# Side-chain edits in an antibody against Immunity protein 53

A methionine on a strand of Immunity protein 53 offers its flexible, sulfur-containing side chain to an antibody Fv, in a site built largely from strands and loops.

Target sequence: MNKKWETYNPQWIVDIAKEQIPDKPEIIAALSKCIKAKIESRAYIYFVNGDNPNEPNSEWQFEENIMLEDKKNGTIVLDVLKENKIGGVEFLKYLK

Starting Fv: VH: QITLKESGPTLVKPTQTLTLTCTFSGFSLNPPHSIVSWIRQPPGKALEWLASIRGGDNKDYNPSLKSRLTVTKDTSKNQVVLTMTNMDPVDTATYYCARQVFFILTYWGQGTLVTVSS VL: DIQMTQSPSSLSTSVGDRVTITCRASQDIRSLVAWYQQKPGKAPKLLIYDASIQYSGVASRFSGSGSGTDFTFTISSLQPEDVATYFCQQFRKYPLTFGQGTKLEIK

In silico complex, binder last:
């Protein structure tokens, strides 16, 4: 099926992470590398291919969620993966 | 349209194992943020979250019941199965499965009453 | 675990009245509360999430507010079809936990 991976500027997320989770510099560094994204919807942005999640050969190996607060976008959720990757961002405000 | 339906026995004897199946449509467990949950409600009492399962094998259990619960999935059939061991009369409740997005329960099945008695 | 304490346990009021139900969390949950309506014999239905956001298709008379530990759910003008039990739920972390509910009746 058609892939819609495009250039993305993660700086707005990096900025709020520096303010809210300064004790997690590895997450902040991983966010700054999220320069390609697949915008699934208003509620979901992928930075890593989400196919076959948590299967042995999948790039998507879930580790934890981290919640951040943004004045414009409200509560957002980082999907943190193993090996210092960010799988995507969920926008709670646009839940469907 | 999103729908979920619980199926399984409605009467279980004490000490037996309960197995319930949730069959759903209108969404898939393939996406990594897609979750199905089990919740129960004893008659006249508050809802109690039991377990959640994500696409893949990530599972979360209510710690008070964790030793008795197992949740599994069959993504190709759009099914999630809950197993609860060593049933007791206090486990009599309506059991629901629900679509969970993040931690919010957006759509619920109709529920199935499971009675535990001799 | 995060406990949710809901009040009142029951409420009887008239059509057209403003209804207020409160929920208190045992620890700071920011805005991470949802409100559900459960009509007799039916599954719960999501009305409000993230303290104040209406879920899709929910009537405008339902609203929510609060942050931290104290949360309020409001029906601005009670309608006959609003007879139900209302629950809050925290979603800051597992285990997901619910208030005991408020049973709403019409006089």
């Amino acid at each position: 099926m058609n892939k819609k991976w495009e250039t993305y500027n993660p700086q707005w997320i990096v900025d709020i992470a520096k303010e809210q989770i300064p004790d997690k510099p590895e997450i902040i560094a991983a966010l700054s590398k999220c320069i390609k994204a697949k915008i699934e919807s208003r509620a979901y942005i992928y930075f890593v291919n989400g196919d076959n999640p948590n299967e042995p050969n999948s790039e998507w190996q879930f580790e934890e969620n981290i919640m951040l607060e943004d004045k414009k976008n409200g509560t957002i959720v980082l999907d943190v993966l193993k090996e210092n990757k960010i799988g995507g961002v969920e926008f709670l405000k646009y839940l469907k | 349209q999103i729908t979920l339906k619980e199926s399984g026995p409605t009467l279980v004897k004490p000490t037996q194992t309960l197995t319930l199946t949730c069959t759903f449509s209108g969404f898939s467990l393939n996406p990594p943020h897609s979750i199905v949950s089990w919740i129960r409600q004893p008659p006249g009492k508050a809802l109690e979250w039991l377990a959640s399962i994500r696409g893949g094998d990530n599972k979360d259990y209510n710690p008070s019941l964790k030793s008795r619960l197992t949740v599994t999935k069959d993504t190709s059939k759009n099914q999630v199965v809950l197993t609860m061991t060593n049933m007791d009369p206090v486990d009599t409740a309506t059991y629901y499965c629900a679509r969970q997005v993040f931690f919010i329960l957006t759509y619920w099945g109709q529920g199935t009453l499971v009675t535990v008695s001799s | 675990d995060i406990q949710m304490t809901q009040s009142p346990s029951s409420l009887s009021t008239s059509v057209g009245d403003r209804v207020t139900i409160t929920c208190r969390a045992s620890q700071d949950i920011r805005s991470l509360v949802a409100w559900y309506q459960q009509k007799p014999g039916k599954a719960p239905k999501l009305l409000i999430y993230d303290a104040s956001i209406q879920y899709s298709g929910v009537a405008s008379r339902f609203s929510g507010s609060g942050s931290g530990t104290d949360f309020t759910f409001t029906i601005s003008s009670l309608q006959p079809e609003d007879v139900a039990t209302y629950f809050c739920q925290q979603f800051r972390k597992y285990p997901l936990t619910f208030g005991q509910g408020t049973k709403l009746e019409i006089k």

Nothing here is measured: every structure and outcome is a computed prediction.

Binder residues are marked HC (heavy chain) or LC (light chain) and numbered sequentially along each chain, rather than by an antibody scheme. Each variant makes one edit to the parent, the best design so far.

## 1. HC R99Y

Problem: Does HC R99Y make the binder stick better to the target?

Solution: No, predicted binding stays roughly where it is, and the parent is kept. In CDR-H3, the arginine hydrogen-bonds to the backbone of target K96, whereas tyrosine finds no lasting partner. A new hydrogen bond from LC D50 to target T75 may offset the loss.

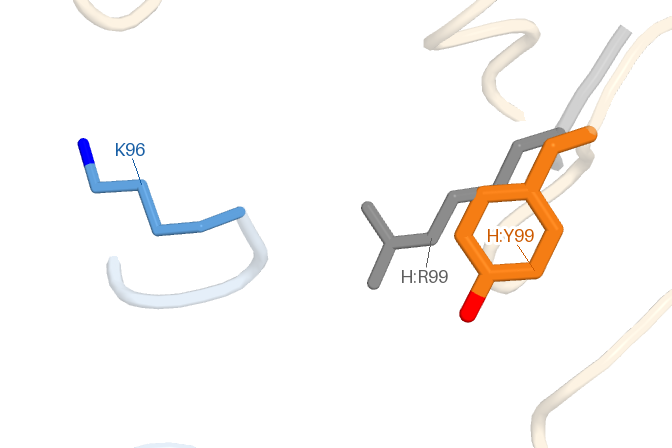
HC R99Y is shown with the old side chain in gray, the new one in orange and target K96 in blue. Each close-up shows one of several predicted models, with close polar atoms joined by dashes; only those that persist from model to model count as bonds in the text.

## 2. HC N58H

Problem: Is the HC N58H variant predicted to bind more strongly?

Solution: Yes, it appears stronger in the model and becomes the parent. This CDR-H2 position gives up a hydrogen bond to target N54 but stays against target F62, which a histidine ring may suit better than an amide. Elsewhere, LC D50 gains a hydrogen bond to target T75, and LC Y55 meets target L95.

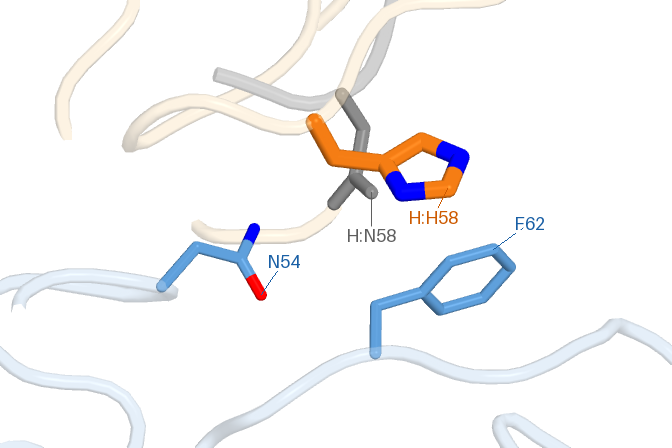
HC N58H is shown with target N54 and F62.

## 3. HC P32N

Problem: How does binding shift, if at all, with HC P32N?

Solution: Predicted binding shifts downward, so proline stays. In CDR-H1, it nestles against target Y46, G50, P53 and W60. Asparagine leaves the first two, reaches target F62 and hydrogen-bonds to target N54 and W60. These additions apparently cannot replace the fit of a rigid, nonpolar ring.

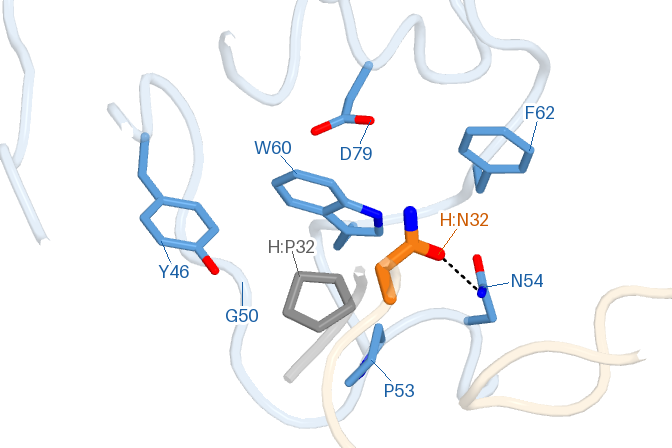
HC P32N is shown among target Y46, G50, P53, N54, W60 and F62.

## 4. LC S31F

Problem: Does LC S31F help the binder hold the target?

Solution: No, it makes predicted binding worse and is dropped. The CDR-L1 serine only grazes target E69 and T75. Phenylalanine presses against that glutamate, probably a poor neighbor for a nonpolar ring. The backbone hydrogen bond from HC G55 to target N54 also disappears, as does contact between LC D50 and target L92.

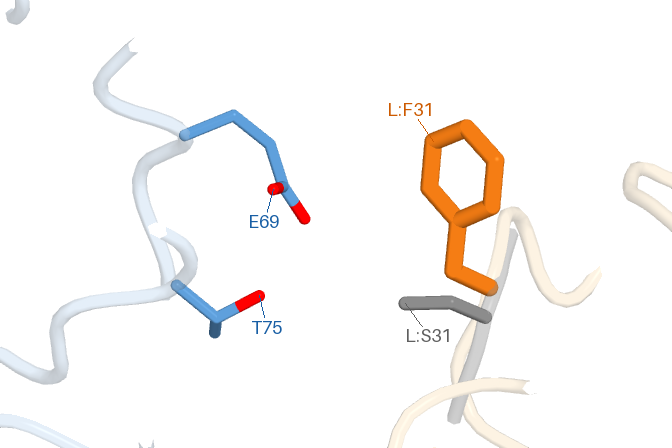
LC S31F is shown with target E69 and T75.

## 5. LC R30Y

Problem: Is stronger binding expected from the LC R30Y variant?

Solution: No, it appears weaker in the model, and the parent stands. The CDR-L1 arginine lies against target E69 and forms a salt bridge with it. Neutral tyrosine keeps no consistent contact, so the lost charge pairing is the likely cost.

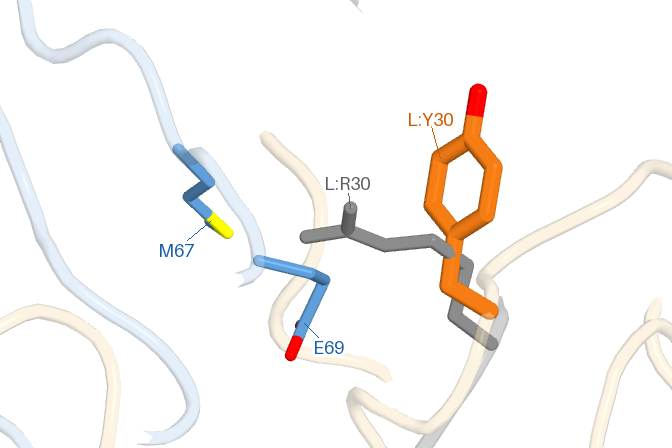
LC R30Y is shown with target M67 and E69.

## 6. HC N30S

Problem: Which way, if either, does HC N30S move binding?

Solution: Predicted binding doesn't move, and the edit is left out. This CDR-H1 asparagine just brushes target P53, and serine skims target G50 and P53. Exchanging small polar residues at the fringe seems to matter little.

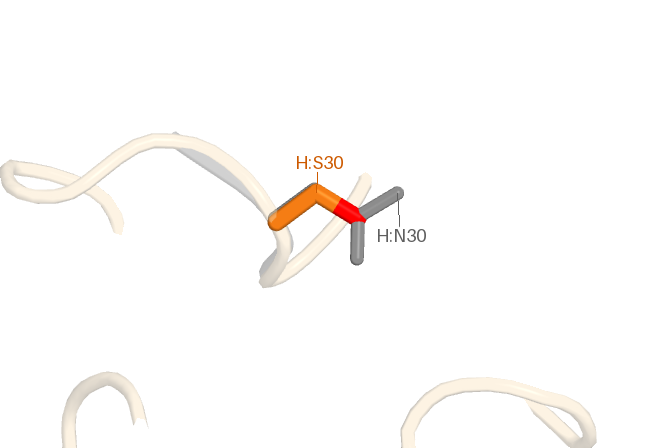
HC N30S is shown with no target residue close enough to draw.

## 7. HC H33S

Problem: Does the binder stick better with HC H33S?

Solution: No, predicted binding is far worse, so histidine stays. From CDR-H1, its ring rests against target Y44, Y46 and E90, while serine reaches only Y44. The short side chain probably leaves a gap beside the target's tyrosines.

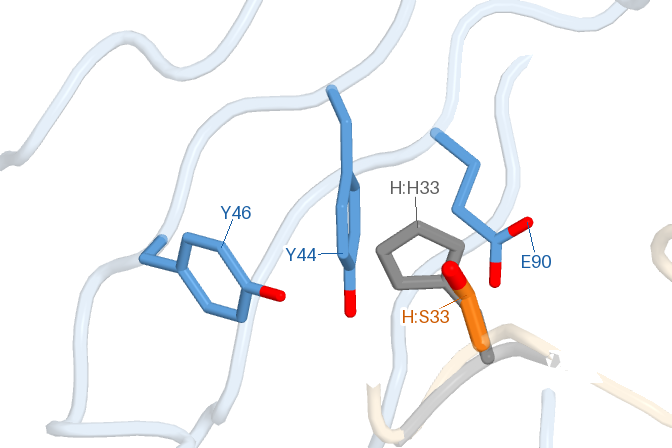
HC H33S is shown with target Y44, Y46 and E90.

## 8. LC L32A

Problem: Is the LC L32A variant predicted to bind more tightly?

Solution: Yes, it appears tighter in the model and becomes the parent. Both side chains contact target M67 from CDR-L1, and HC F103 now loses its own contact with that methionine. Alanine may relieve crowding, though the contacts alone do not explain the gain.

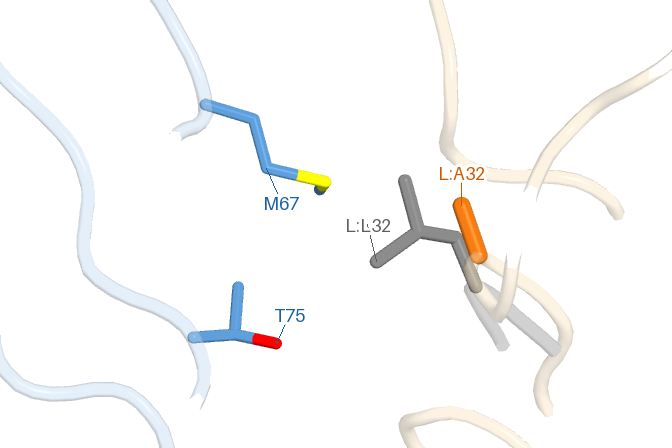
LC L32A is shown with target M67 and T75.

## 9. LC Y55W

Problem: What shift in binding, if any, comes with LC Y55W?

Solution: Essentially none is predicted, and tyrosine stays. Either ring lies against target L95 and K96 from CDR-L2. The larger tryptophan adds no partner, while HC I104 and HC T106 lose touch with target L95 at no evident net cost.

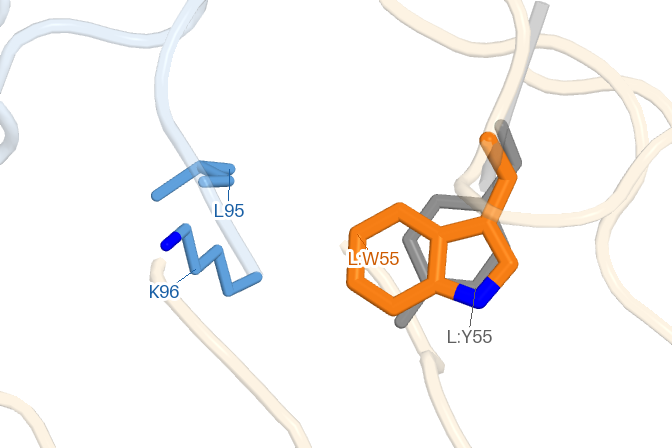
LC Y55W is shown with target L95 and K96.

## 10. HC G56F

Problem: Does HC G56F improve the binder's grip?

Solution: No, it makes predicted binding much worse and is dropped. The CDR-H2 glycine shares a backbone-to-backbone hydrogen bond with target P53. Phenylalanine trades this for a backbone hydrogen bond to target N54 and packing against target P53, N54 and F62.

Meanwhile, HC P32 loses target G50, and HC G55 loses its bond to target N54. The added bulk probably displaces these close-fitting loops. New contacts from LC R30 to target E69 and from LC S31 to target T75 do not compensate.

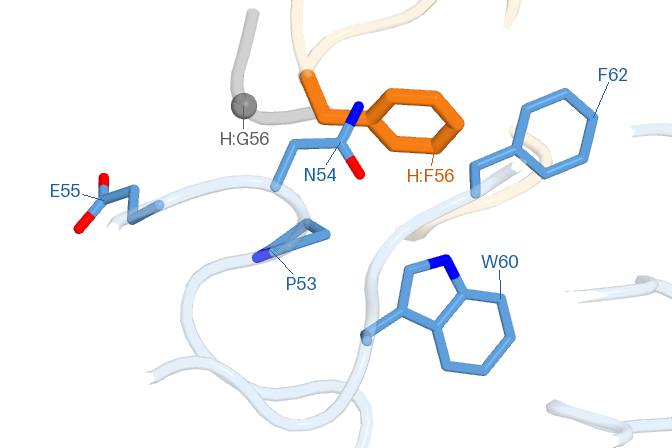
HC G56F is shown among target P53, N54, E55, W60 and F62.

## 11. LC D50E

Problem: Is the LC D50E variant expected to bind more strongly?

Solution: No, modelled binding is weaker, so aspartate stays. Both acids hydrogen-bond to target T75 from CDR-L2. The longer glutamate leans on that threonine instead of target L92 and puts its negative charge near target E69. Lost packing and repulsion may both contribute.

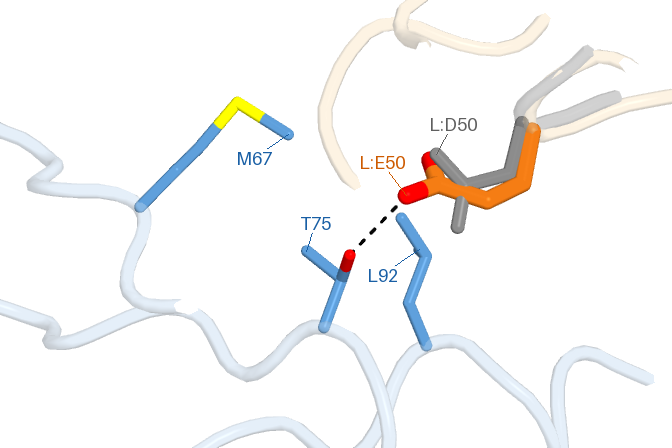
LC D50E is shown with target M67, T75 and L92.

## 12. HC D57S

Problem: How does binding respond, if at all, to HC D57S?

Solution: It holds level in the prediction, and the parent is kept. The CDR-H2 aspartate makes only glancing contact with target P53 and N54. Serine adds a hydrogen bond to the latter's backbone, perhaps worth little where water can do the same job.

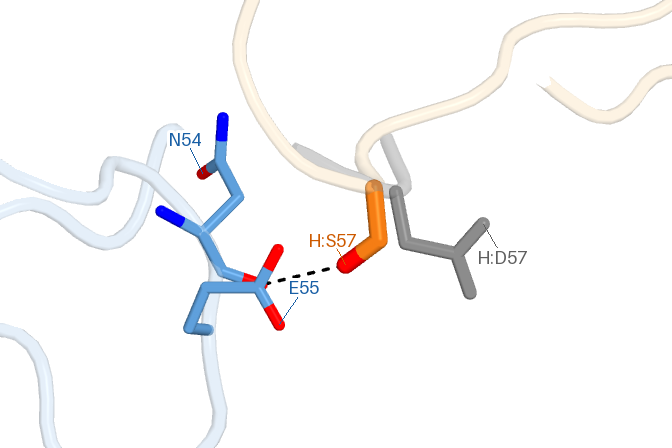
HC D57S is shown with target N54 and E55.

## 13. LC Y55K

Problem: Does LC Y55K make the binder hold on better?

Solution: No, predicted binding stays about the same, and the edit is set aside. Tyrosine sits against target L95 and K96, while lysine scarcely reaches the latter. An aromatic ring therefore seems optional at this CDR-L2 position.

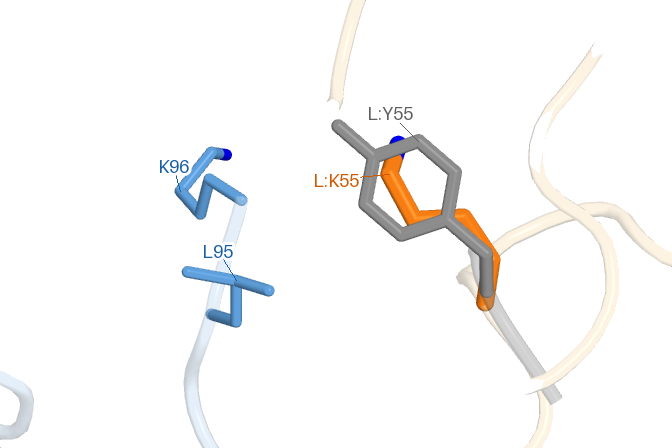
LC Y55K is shown with target L95 and K96.

## 14. HC F103R

Problem: Is tighter binding predicted for the HC F103R variant?

Solution: Yes, it appears tighter in the model and becomes the parent. Both residues merely graze target N65 from CDR-H3, so the contacts do not explain the gain. Arginine may be more comfortable than a hydrophobic ring with so little target surface to cover.

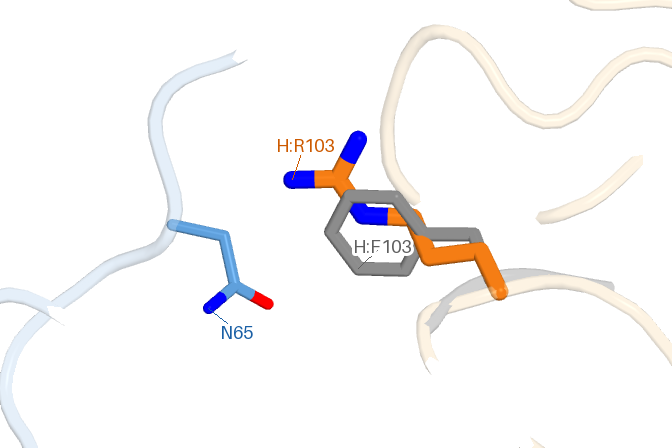
HC F103R is shown with target N65.

## 15. HC D57N

Problem: Where does HC D57N shift binding, if anywhere?

Solution: Predicted binding doesn't shift, and aspartate stays. Asparagine removes the charge but keeps the same faint contact with target P53 and N54. LC Y55 loses a hydrogen bond to the backbone of target K96, with no clear penalty.

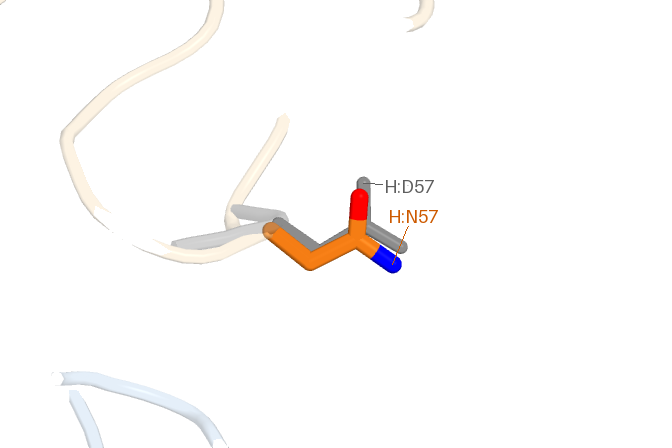
HC D57N is shown with no target residue near enough to draw.

## 16. HC D57R

Problem: Does HC D57R give the binder a better hold?

Solution: No, predicted binding is roughly unchanged, and the parent stands. Arginine forms a salt bridge with target E55 and touches target P56, while LC F91 loses contact with target L92. These changes may cancel, or a salt bridge at the rim may simply add little.

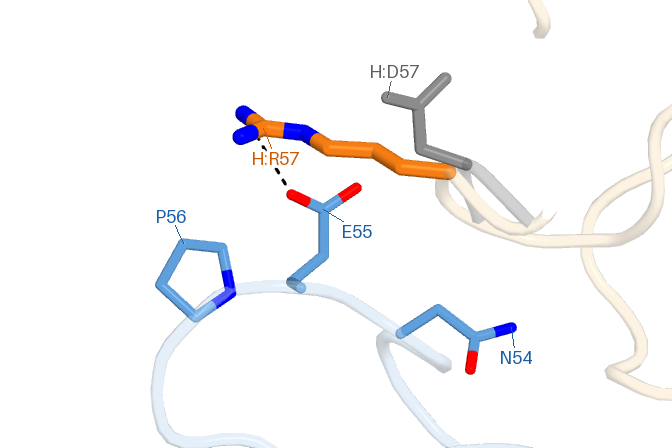
HC D57R is shown with target N54, E55 and P56.

## 17. HC V101L

Problem: Is the HC V101L variant predicted to bind more strongly?

Solution: Yes, modelled binding is stronger, and the edit is carried forward. Both residues meet target L95 from CDR-H3, where the longer leucine may fit more snugly.

The effect could also be indirect. HC G56 gains a backbone hydrogen bond with target P53, and HC H58 reaches target N54. In exchange, HC R54 loses its hydrogen bond to target N65, and HC I104 leaves target L92 and L95.

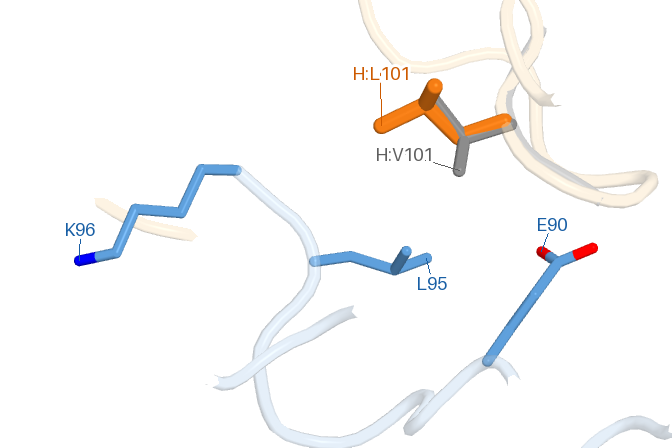
HC V101L is shown with target E90, L95 and K96.

## 18. HC R103S

Problem: How does binding shift, if at all, with HC R103S?

Solution: It shifts downward in the prediction, so arginine stays. Serine gives up the light touch on target N65, although HC I104 regains target L95. These contacts explain little, but arginine's advantage over both phenylalanine and serine suggests that a long, charged side chain suits this position.

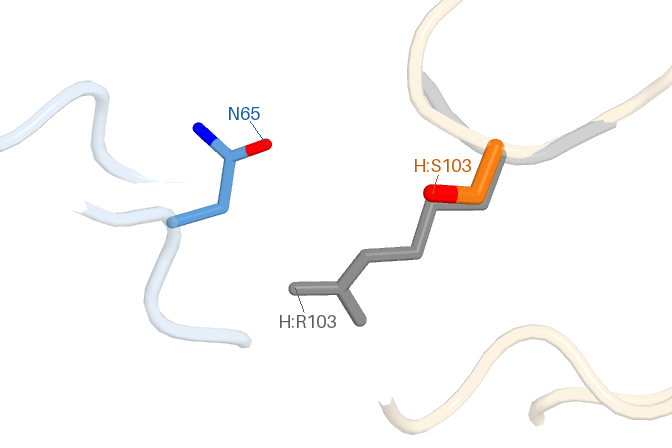
HC R103S is shown with target N65.

## What this target wants

The best design combines HC N58H, HC V101L, HC F103R and LC L32A. It is predicted to bind far better than the start, and its interface is modelled with confidence.

Final Fv: VH: QITLKESGPTLVKPTQTLTLTCTFSGFSLNPPHSIVSWIRQPPGKALEWLASIRGGDHKDYNPSLKSRLTVTKDTSKNQVVLTMTNMDPVDTATYYCARQLFRILTYWGQGTLVTVSS VL: DIQMTQSPSSLSTSVGDRVTITCRASQDIRSAVAWYQQKPGKAPKLLIYDASIQYSGVASRFSGSGSGTDFTFTISSLQPEDVATYFCQQFRKYPLTFGQGTKLEIK

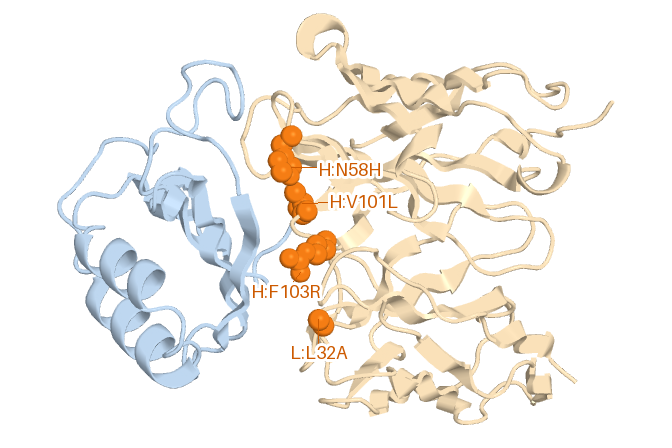
The final complex is shown with the target in pale blue, the binder in pale orange and the side chains that differ from the start as orange spheres.

Around target Y44, Y46, P53, W60 and F62, the predictions favor compact rings at HC P32, HC H33 and HC H58, with HC G56 allowing a close backbone approach. Along target M67, V77, L92 and L95, they favor nonpolar residues of suitable size: small at LC A32 and longer at HC L101. HC F102, LC Y49 and LC F91 also cover this patch, though no variant tests them.

Near target E69 and T75, the preferred residues are positive LC R30, small polar LC S31 and the short acid LC D50. Arginine also fares best at HC position 103. HC positions 30, 57 and 99 and LC position 55 tolerate the replacements tried without gaining from them.

The predictions argue most strongly against cutting HC H33 down to serine or putting a bulky ring in place of HC G56. They also disfavor replacing HC P32 with a polar amide, and placing aromatic rings or a longer acid beside target E69.